# Mutating a minibinder against a cyanovirin-N domain protein

The binder covers a patch of β-strands and neighbouring loops on its target, a cyanovirin-N domain-containing protein. This surface displays aromatic rings, accessible backbone groups and charges of both signs.

Target sequence: MHFSTPISLSILLPLLATTASAASCTIDGSAAAYHWEVRASGVYGISGWCGGLWDNLNRWGGLCNPSYPYCNGQDGEMVWRFTTSVGCMRGHVESVWWEATKNEFGAITCVDAPEKKNKREEFKA

The starting design is a helical minibinder of 65 residues: QNFDLRAMGVTKPNPQLQRGARELAAKARSGALTEDELFDHFDFIFPEVEDPEAGFREFMRQARQ

Predicted structure:
């Protein structure tokens, strides 16, 4: 029934879009600091990717010095998280990801994390 | 200082989490962060802890020695 419309569009998208892995980035700002968390799937050789991420982040050392650095994963799922001052902006982290990963996992766009409510949660407010 | 991460509710201790605990404890000892700020950082550093308030209390107990 929808032969004429949907099929054309499907093909055009082609591309296939790399449906492969999705990488995501959230920022949680608190107390004059930013908490960054990046997740990616389909990542193998995680320690090598982590090394490149840290090396690239360090090039922004005056602005993006990481505290509580963490980069680890299992079964192809990598988590890269760290805390910075508020001088580290999303463009810095997005650029670091692009440079370090060479588009193997797609670009990230960092968005604000949902507000944390898992313990002084709303049921009390 | 080596933290007993399991007592804080961490199920898979590792050296990166140990480093996070040590860095947070240094902030606690220096007075650079309020208790609410320390808790916010704790919850970020250890996101798998099921009861973050209980885990944080144990962290603070250990950080004070």
């Amino acid at each position: 029934m929808h032969f004429s419309t949907p099929i054309s569009l499907s093909i055009l998208l082609p591309l296939l879009a790399t449906t492969a892995s999705a990488a995501s980035c959230t920022i949680d700002g608190s107390a004059a600091a930013y908490h960054w968390e990046v997740r990616a799937s389909g990542v193998y050789g995680i320690s090598g990717w982590c090394g490149g991420l840290w090396d690239n982040l360090n090039r922004w050392g005056g602005l993006c010095n990481p505290s509580y650095p963490y980069c680890n994963g299992q079964d192809g799922e990598m988590v890269w998280r760290f805390t910075t001052s508020v001088g580290c902006m999303r463009g810095h982290v997005e650029s670091v990801w692009w440079e370090a990963t060479k588009n193997e996992f797609g670009a990230i766009t960092c968005v604000d994390a949902p507000e944390k409510k898992n313990k002084r949660e709303e049921f009390k407010a | 200082q080596n933290f007993d991460l399991r007592a804080m509710g961490v199920t898979k201790p590792n050296p990166q989490l140990q480093r996070g605990a040590r860095e947070l404890a240094a902030k606690a000892r220096s007075g650079a962060l309020t208790e609410d700020e320390l808790f916010d950082h704790f919850d970020f550093i250890f996101p798998e802890v099921e009861d973050p308030e209980a885990g944080f209390r144990e962290f603070m107990r250990q950080a004070r020695q």

All structures and binding effects here are computed rather than measured, and they may be mistaken. Each mutant is made from, and compared with, the parent sequence, meaning the best design up to that point.

## 1. E23A + D40S

Problem: What happens when E23A + D40S removes acidic side chains from helices 1 and 2?

Solution: Predicted affinity decreases, and the parent stays. Binder E23 rests against target Y68 and hydrogen-bonds to its backbone. Binder D40 hydrogen-bonds to target H35 and forms a salt bridge with target K116, though it lies near the like-charged target D28. The mutant cannot be placed reliably, but the loss of these bonds probably outweighs any relief from repulsion.

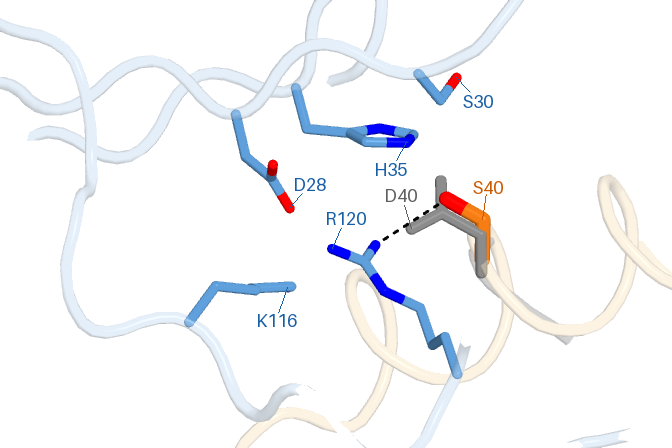
D40S is shown with the old side chain gray, the new one orange, and target D28, H35 and K116 among the blue residues. Only one of the repeated predictions is pictured each time, with dashes for its possible hydrogen bonds; only those that persist from model to model count as bonds in the text.

## 2. F44A + P47I

Problem: F44A + P47I shortens a side chain in helix 2 and replaces a proline in the following loop. How does it fare?

Solution: The mutant is far less likely to bind, by the model. Binder F44 nestles among target H35, W36, R81 and F82, while binder P47 meets the same R81. No dependable complex emerges. Alanine would leave the ring's space mostly empty, although either mutation could contribute.

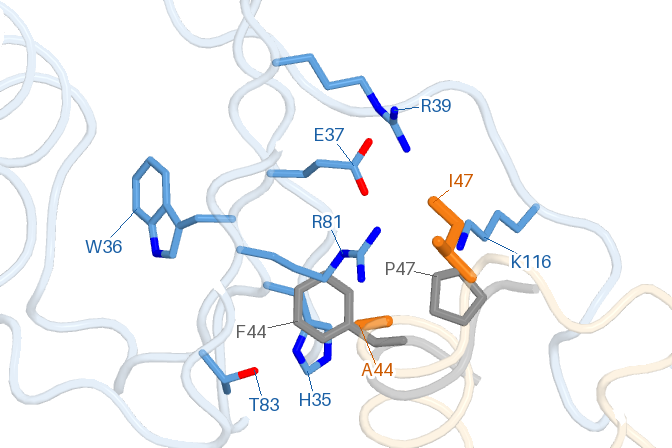
F44A + P47I appears beside target H35, W36 and R81.

## 3. Q16N + I45V

Problem: Q16N + I45V trims a carbon from a side chain in each of helices 1 and 2. What follows?

Solution: The pair is predicted to be severely damaging. Binder Q16 lies against target Y70 and hydrogen-bonds to the backbone of target C71. Binder I45 contacts target Y68, and its backbone bonds to target R81. The new arrangement is uncertain, but shorter side chains may fail to reach their partners despite similar chemistry.

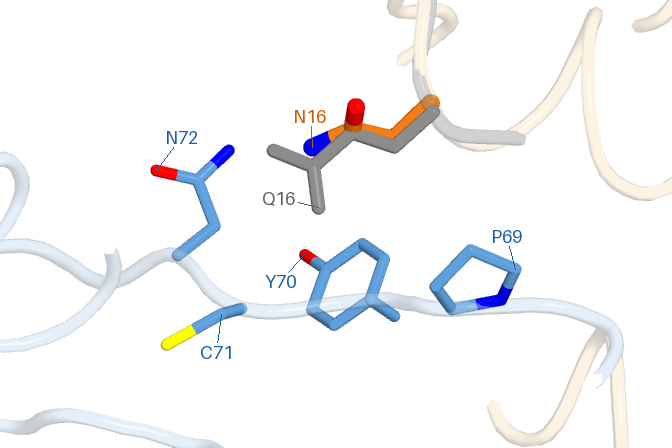
Q16N is laid onto the parent's pose near target Y70 and C71.

## 4. Q16V

Problem: What does Q16V, a branched hydrocarbon replacing an amide in helix 1, do alone?

Solution: It is expected to reduce affinity greatly, and leaves no trustworthy binding geometry. Valine's side chain cannot reproduce glutamine's hydrogen bond to the target C71 backbone, and it suits helices less well. Either could explain the sensitivity that this single mutation reveals at position 16.

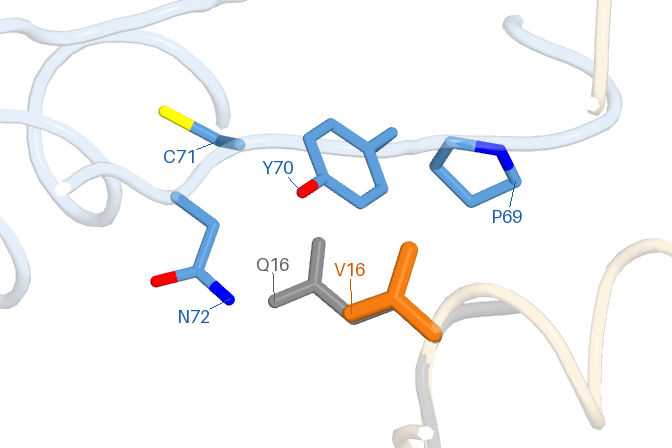
Q16V is superimposed on the parent's pose, with target P69, Y70, C71 and N72.

## 5. E23R + F39H

Problem: E23R + F39H reverses a charge in helix 1 and makes a ring in helix 2 more polar. What is the effect?

Solution: Predicted affinity decreases sharply. In the parent, E23 bonds to the target Y68 backbone and F39 leans on target K119. Arginine cannot accept a hydrogen bond as glutamate does, and histidine offers less nonpolar surface. Without a reliable mutant structure, both explanations remain tentative.

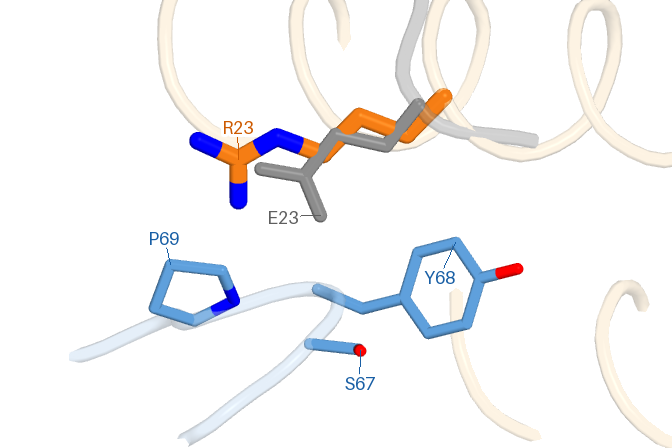
E23R is drawn with target S67, Y68 and P69.

## 6. L17V + F39L

Problem: How do the smaller hydrophobic residues of L17V + F39L, in helices 1 and 2, compare with the originals?

Solution: They are predicted to be damaging. Binder L17 contacts target Y70, and binder F39 contacts target K119. Where the replacements sit is unresolved, but the result suggests that shape matters as well as hydrophobicity at one or both sites.

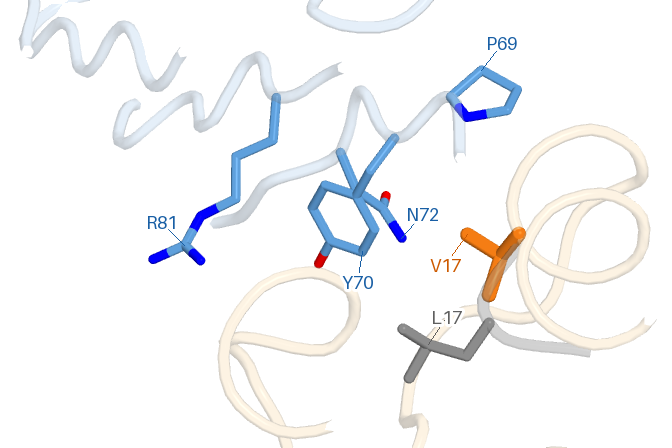
L17V is seen alongside target P69, Y70, N72 and R81.

## 7. E23N + F44W

Problem: E23N + F44W puts a short amide in helix 1 and a larger ring in helix 2. How does the prediction respond?

Solution: By the model, binding becomes less likely, with no settled orientation. Asparagine may fall short of the target Y68 backbone that E23 reaches, and tryptophan may fit awkwardly in F44's place by target H35 and W36. The setback is milder than with F44A + P47I, though the differing partner mutations cloud that comparison.

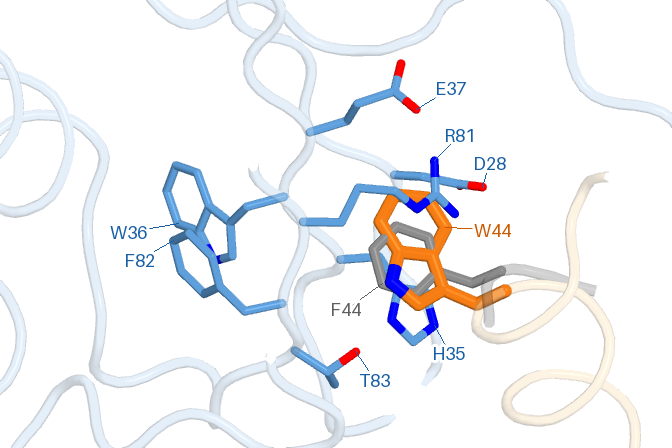
F44W is pictured with target H35, W36, R81 and F82.

## 8. L33F + F44K

Problem: What comes of L33F + F44K, which adds a ring to the loop before helix 2 and a positive charge within that helix?

Solution: A large reduction in affinity is expected. Binder L33 only grazes target Y68, whereas F44 is closely engaged with the target's strands. Lysine lacks a flat ring and would bring positive charge near target R81. That makes it the likelier cause, but it is not isolated and the mutant's placement is doubtful.

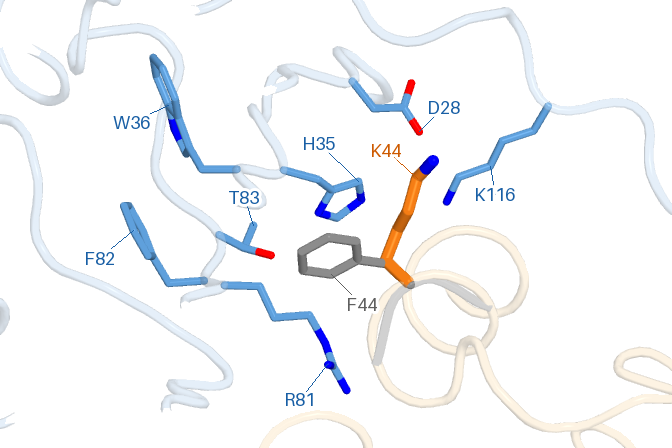
F44K is overlaid on the parent's pose among target H35, W36, R81 and F82.

## 9. F44L

Problem: F44L exchanges the helix 2 aromatic for an aliphatic side chain. What results?

Solution: Predicted affinity decreases steeply, and no convincing complex is found. Here position 44 alone is responsible. Hydrophobicity is apparently insufficient: the site formed by target H35, W36, R81 and F82 seems to prefer phenylalanine's size and flat face.

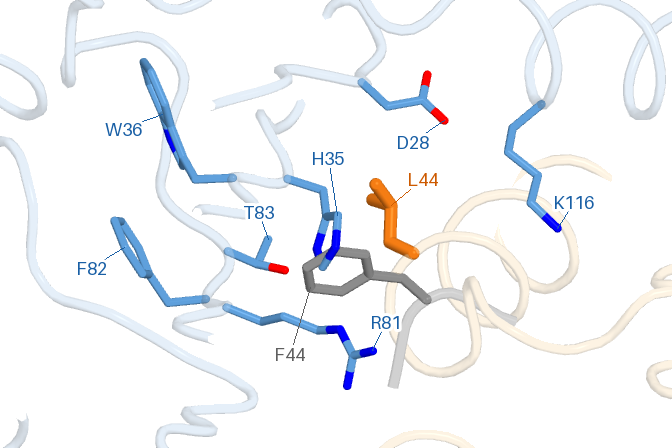
F44L is displayed with target H35, W36, R81 and F82.

## 10. N14T + Q16A

Problem: N14T + Q16A alters helix 1 and the loop leading into it. How does this mutant compare?

Solution: It is less likely to bind, according to the model, and its position is unclear. Binder N14 merely brushes target Y70 and N72, while alanine at 16 cannot keep glutamine's bond to target C71. The penalty is smaller than for Q16V, perhaps because alanine favors helices or because N14T compensates.

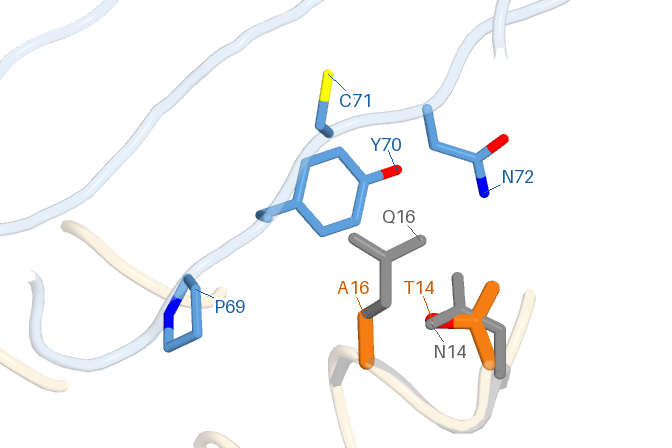
N14T + Q16A is mapped onto the parent's pose beside target Y70, C71 and N72.

## 11. R19N + F44R

Problem: R19N + F44R removes an arginine from helix 1 and introduces one in helix 2. What is the outcome?

Solution: The combination is predicted to be highly damaging. Binder R19 originally lies along target P69. At position 44, arginine would replace the phenyl ring with a charge next to target R81. No new contacts can be assigned securely, but the result agrees with the earlier F44 replacements.

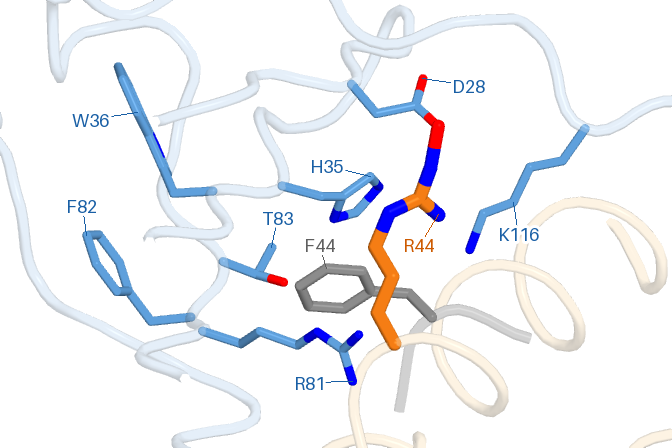
F44R is shown near target H35, W36, R81 and F82.

## 12. L24F

Problem: What happens when L24F places an aromatic ring in helix 1?

Solution: The mutation is expected to reduce affinity. Binder L24 sits against target Y68. Although phenylalanine can stack with tyrosine, no well-defined complex supports that here, and the bulkier ring may crowd a space that leucine fits.

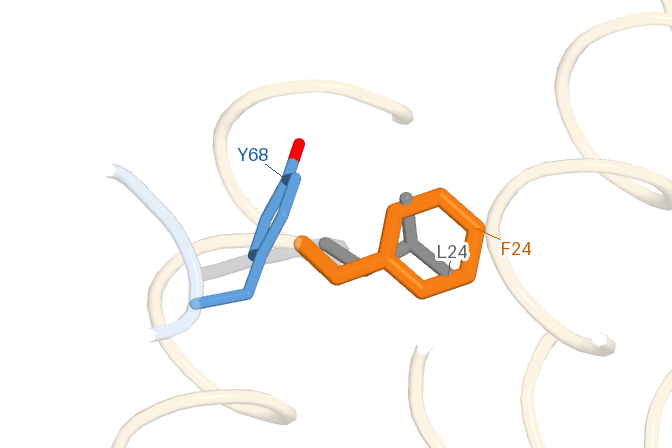
L24F appears with target Y68.

## 13. L17M

Problem: L17M gives helix 1 an unbranched side chain of similar size. How does it fare?

Solution: The model makes this mutant much less likely to bind, and cannot position it with confidence. Leucine's branched end may match target Y70 particularly well. A need for that shape would account for both flexible methionine here and shorter valine in mutant 6.

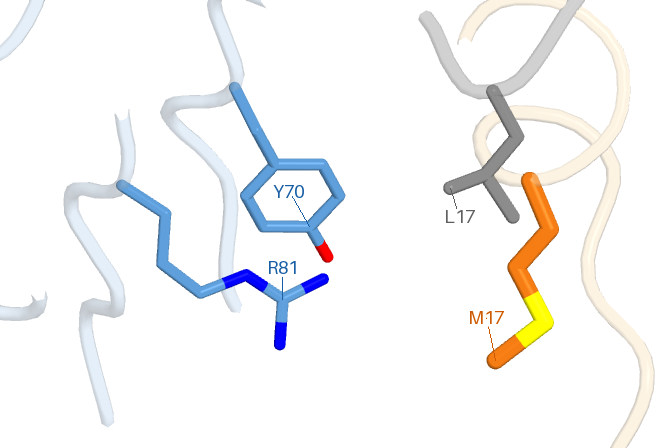
L17M is drawn beside target Y70 and R81.

## 14. R19Y

Problem: What is the effect of R19Y, which trades a charged side chain in helix 1 for a phenol?

Solution: Predicted affinity decreases, so the starting design is still the parent sequence. Arginine's long, flexible chain may settle against target P69 more readily than a rigid ring or the short asparagine tried earlier. The mutant's own contacts are too uncertain to confirm this.

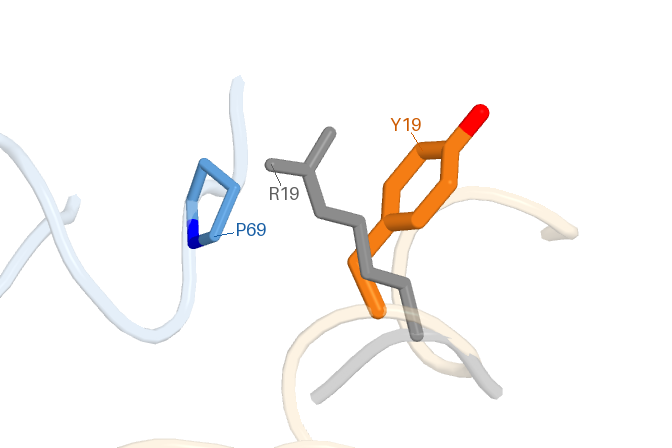
R19Y is pictured next to target P69.

## 15. E53N

Problem: E53N replaces an acid in helix 3 with a shorter, neutral amide. What follows?

Solution: Predicted affinity increases greatly, and this mutant becomes the parent sequence. E53 has no persistent contact with the target. N53 hydrogen-bonds to the backbone of target K119 and E121 and fits against target R120 and E121. Elsewhere, binder E35 gains contact and a salt bridge with target R120.

An amide can both donate and accept hydrogen bonds, which suits the exposed backbone of a loop. Removing a negative charge near target E121 may also help.

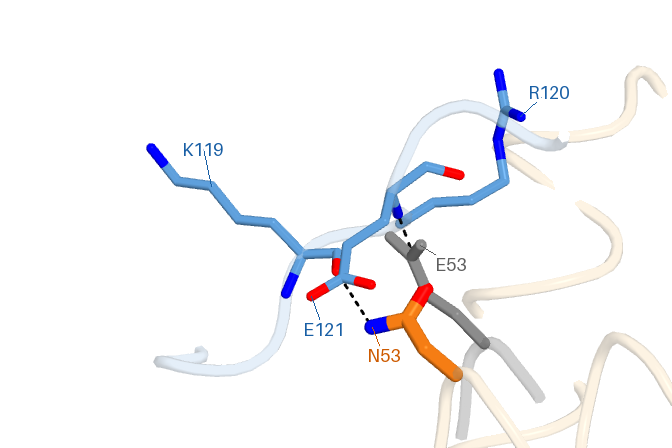
E53N is shown with target K119, R120 and E121.

## 16. L17G + E23Q

Problem: L17G + E23Q removes one side chain and neutralizes another in helix 1. How does the new parent respond?

Solution: The pair is expected to reduce affinity drastically and is not retained. Glycine cannot replace L17's contact with target Y70 and may loosen the helix, while glutamine may alter E23's bond to the target Y68 backbone. No reliable bound arrangement remains, even with N53 present.

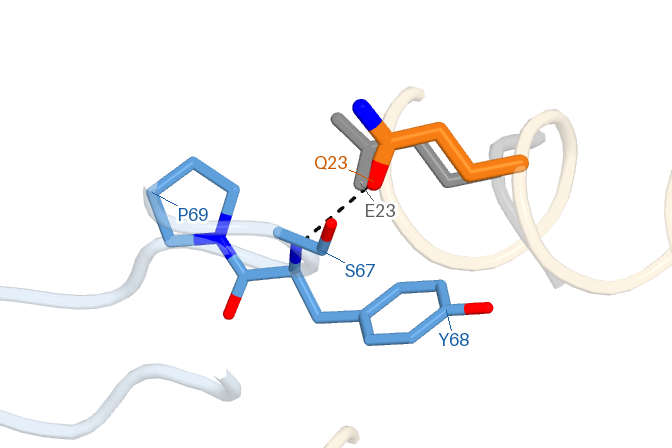
E23Q is seen beside target S67, Y68 and P69.

## 17. P47E + A63V

Problem: P47E + A63V adds an acid to the loop after helix 2 and enlarges a side chain in helix 3. What results?

Solution: The pair is predicted to be advantageous, and both mutations enter the parent sequence. Binder position 47 exchanges proline's contact with target R81 for a salt bridge with target R39, despite the nearby negative charge of target E37. The backbone of binder F44 also gains a hydrogen bond to target R81. Position 63 makes no lasting target contact before or after. The new bonds offer a plausible explanation, but an indirect effect of A63V cannot be excluded.

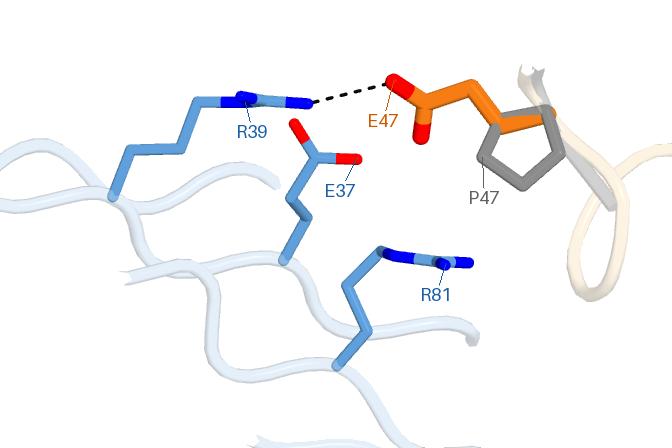
P47E is displayed with target E37, R39 and R81.

## 18. N14D + E47P

Problem: N14D + E47P puts an acid in the loop before helix 1 and restores proline after helix 2. How does it compare?

Solution: It is expected to enhance affinity and becomes the parent sequence. Binder P47 again meets target R81. The salt bridge with target R39 disappears, as do the like-charge encounter with target E37 and the F44 backbone bond. Binder D14, like asparagine, only skims target Y70 and N72.

These contacts do not clearly explain the gain. Because this design differs from mutant 15 only by N14D + A63V, that pair appears useful together, and proline need not be superior to glutamate.

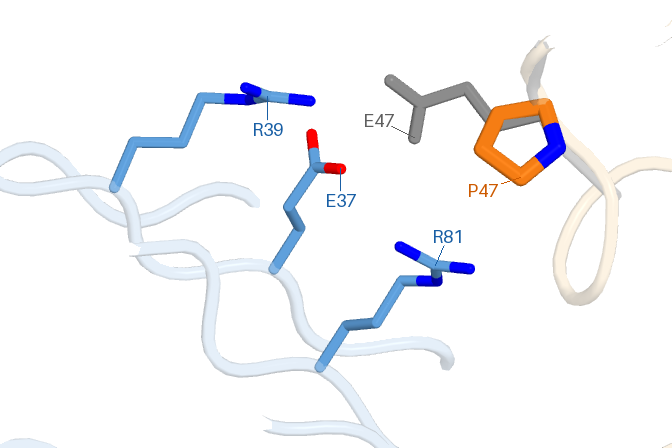
E47P is drawn alongside target E37, R39 and R81.

## 19. L33Q + F56K

Problem: L33Q + F56K introduces an amide in the loop before helix 2 and a positive charge in helix 3. What happens?

Solution: Predicted affinity decreases substantially, and the parent is kept. Binder position 33 loses its faint contact with target Y68. F56 rests against target R120, whereas K56 meets target F123 instead. Binder D36 loses its salt bridge with target R120, and binder F39 loses contact with target N118 and K119. A new hydrogen bond from binder H41 to target H35 does not compensate. Lysine may repel R120 and displace the target loop, although L33Q could share responsibility.

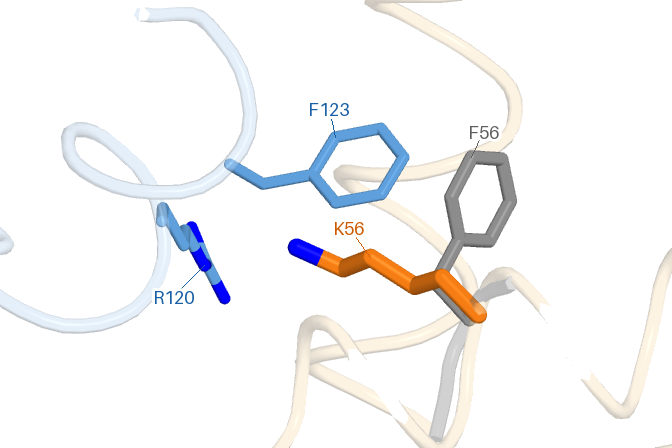
F56K appears with target R120 and F123.

## The resulting design

The best design is mutant 18, which carries N14D + E53N + A63V relative to the start. Its interface is modelled with confidence, and its predicted affinity is far higher than the starting design's.

Final sequence: QNFDLRAMGVTKPDPQLQRGARELAAKARSGALTEDELFDHFDFIFPEVEDPNAGFREFMRQVRQ

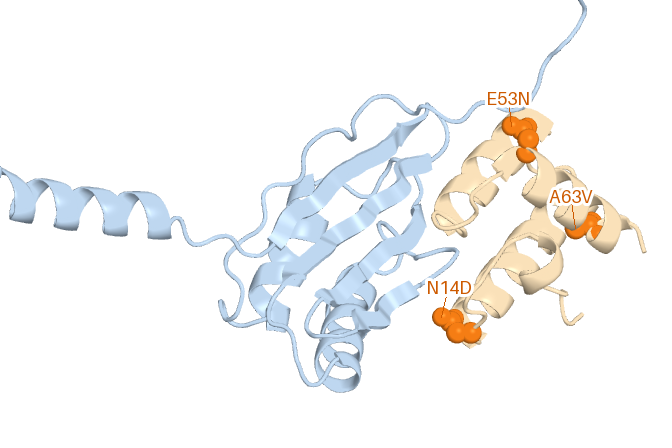
The whole final complex shows the target in pale blue and the binder in pale orange, with the side chains of N14D + E53N + A63V as orange spheres.

## What this target wants from a binder

Along target Y68 to C71, the predictions favor the original face of helix 1. Binder Q16 and E23 supply polar groups long enough to reach the target backbone, L17 and L24 fit against the tyrosines, and R19 lies along the proline.

On the strands around target H35 and R81, they favor phenylalanine at binder position 44, accompanied by D40, H41 and I45. Binder position 47 accommodates either proline or glutamate in the combinations tried.

At the target loop from N118 to E121, they favor a short, neutral amide at binder position 53, the only gain traced to a single mutation. In the final model, binder F39 and F56 lay their rings against this loop, while binder D36 and R57 form salt bridges with target R120 and E121, respectively.

The predictions argue against replacing binder F44, shortening Q16 or reshaping L17 and L24, even with chemically similar residues. More tentatively, since the evidence comes from paired mutations, they discourage removing the acid at binder position 23 or placing positive charges beside target R81 and R120.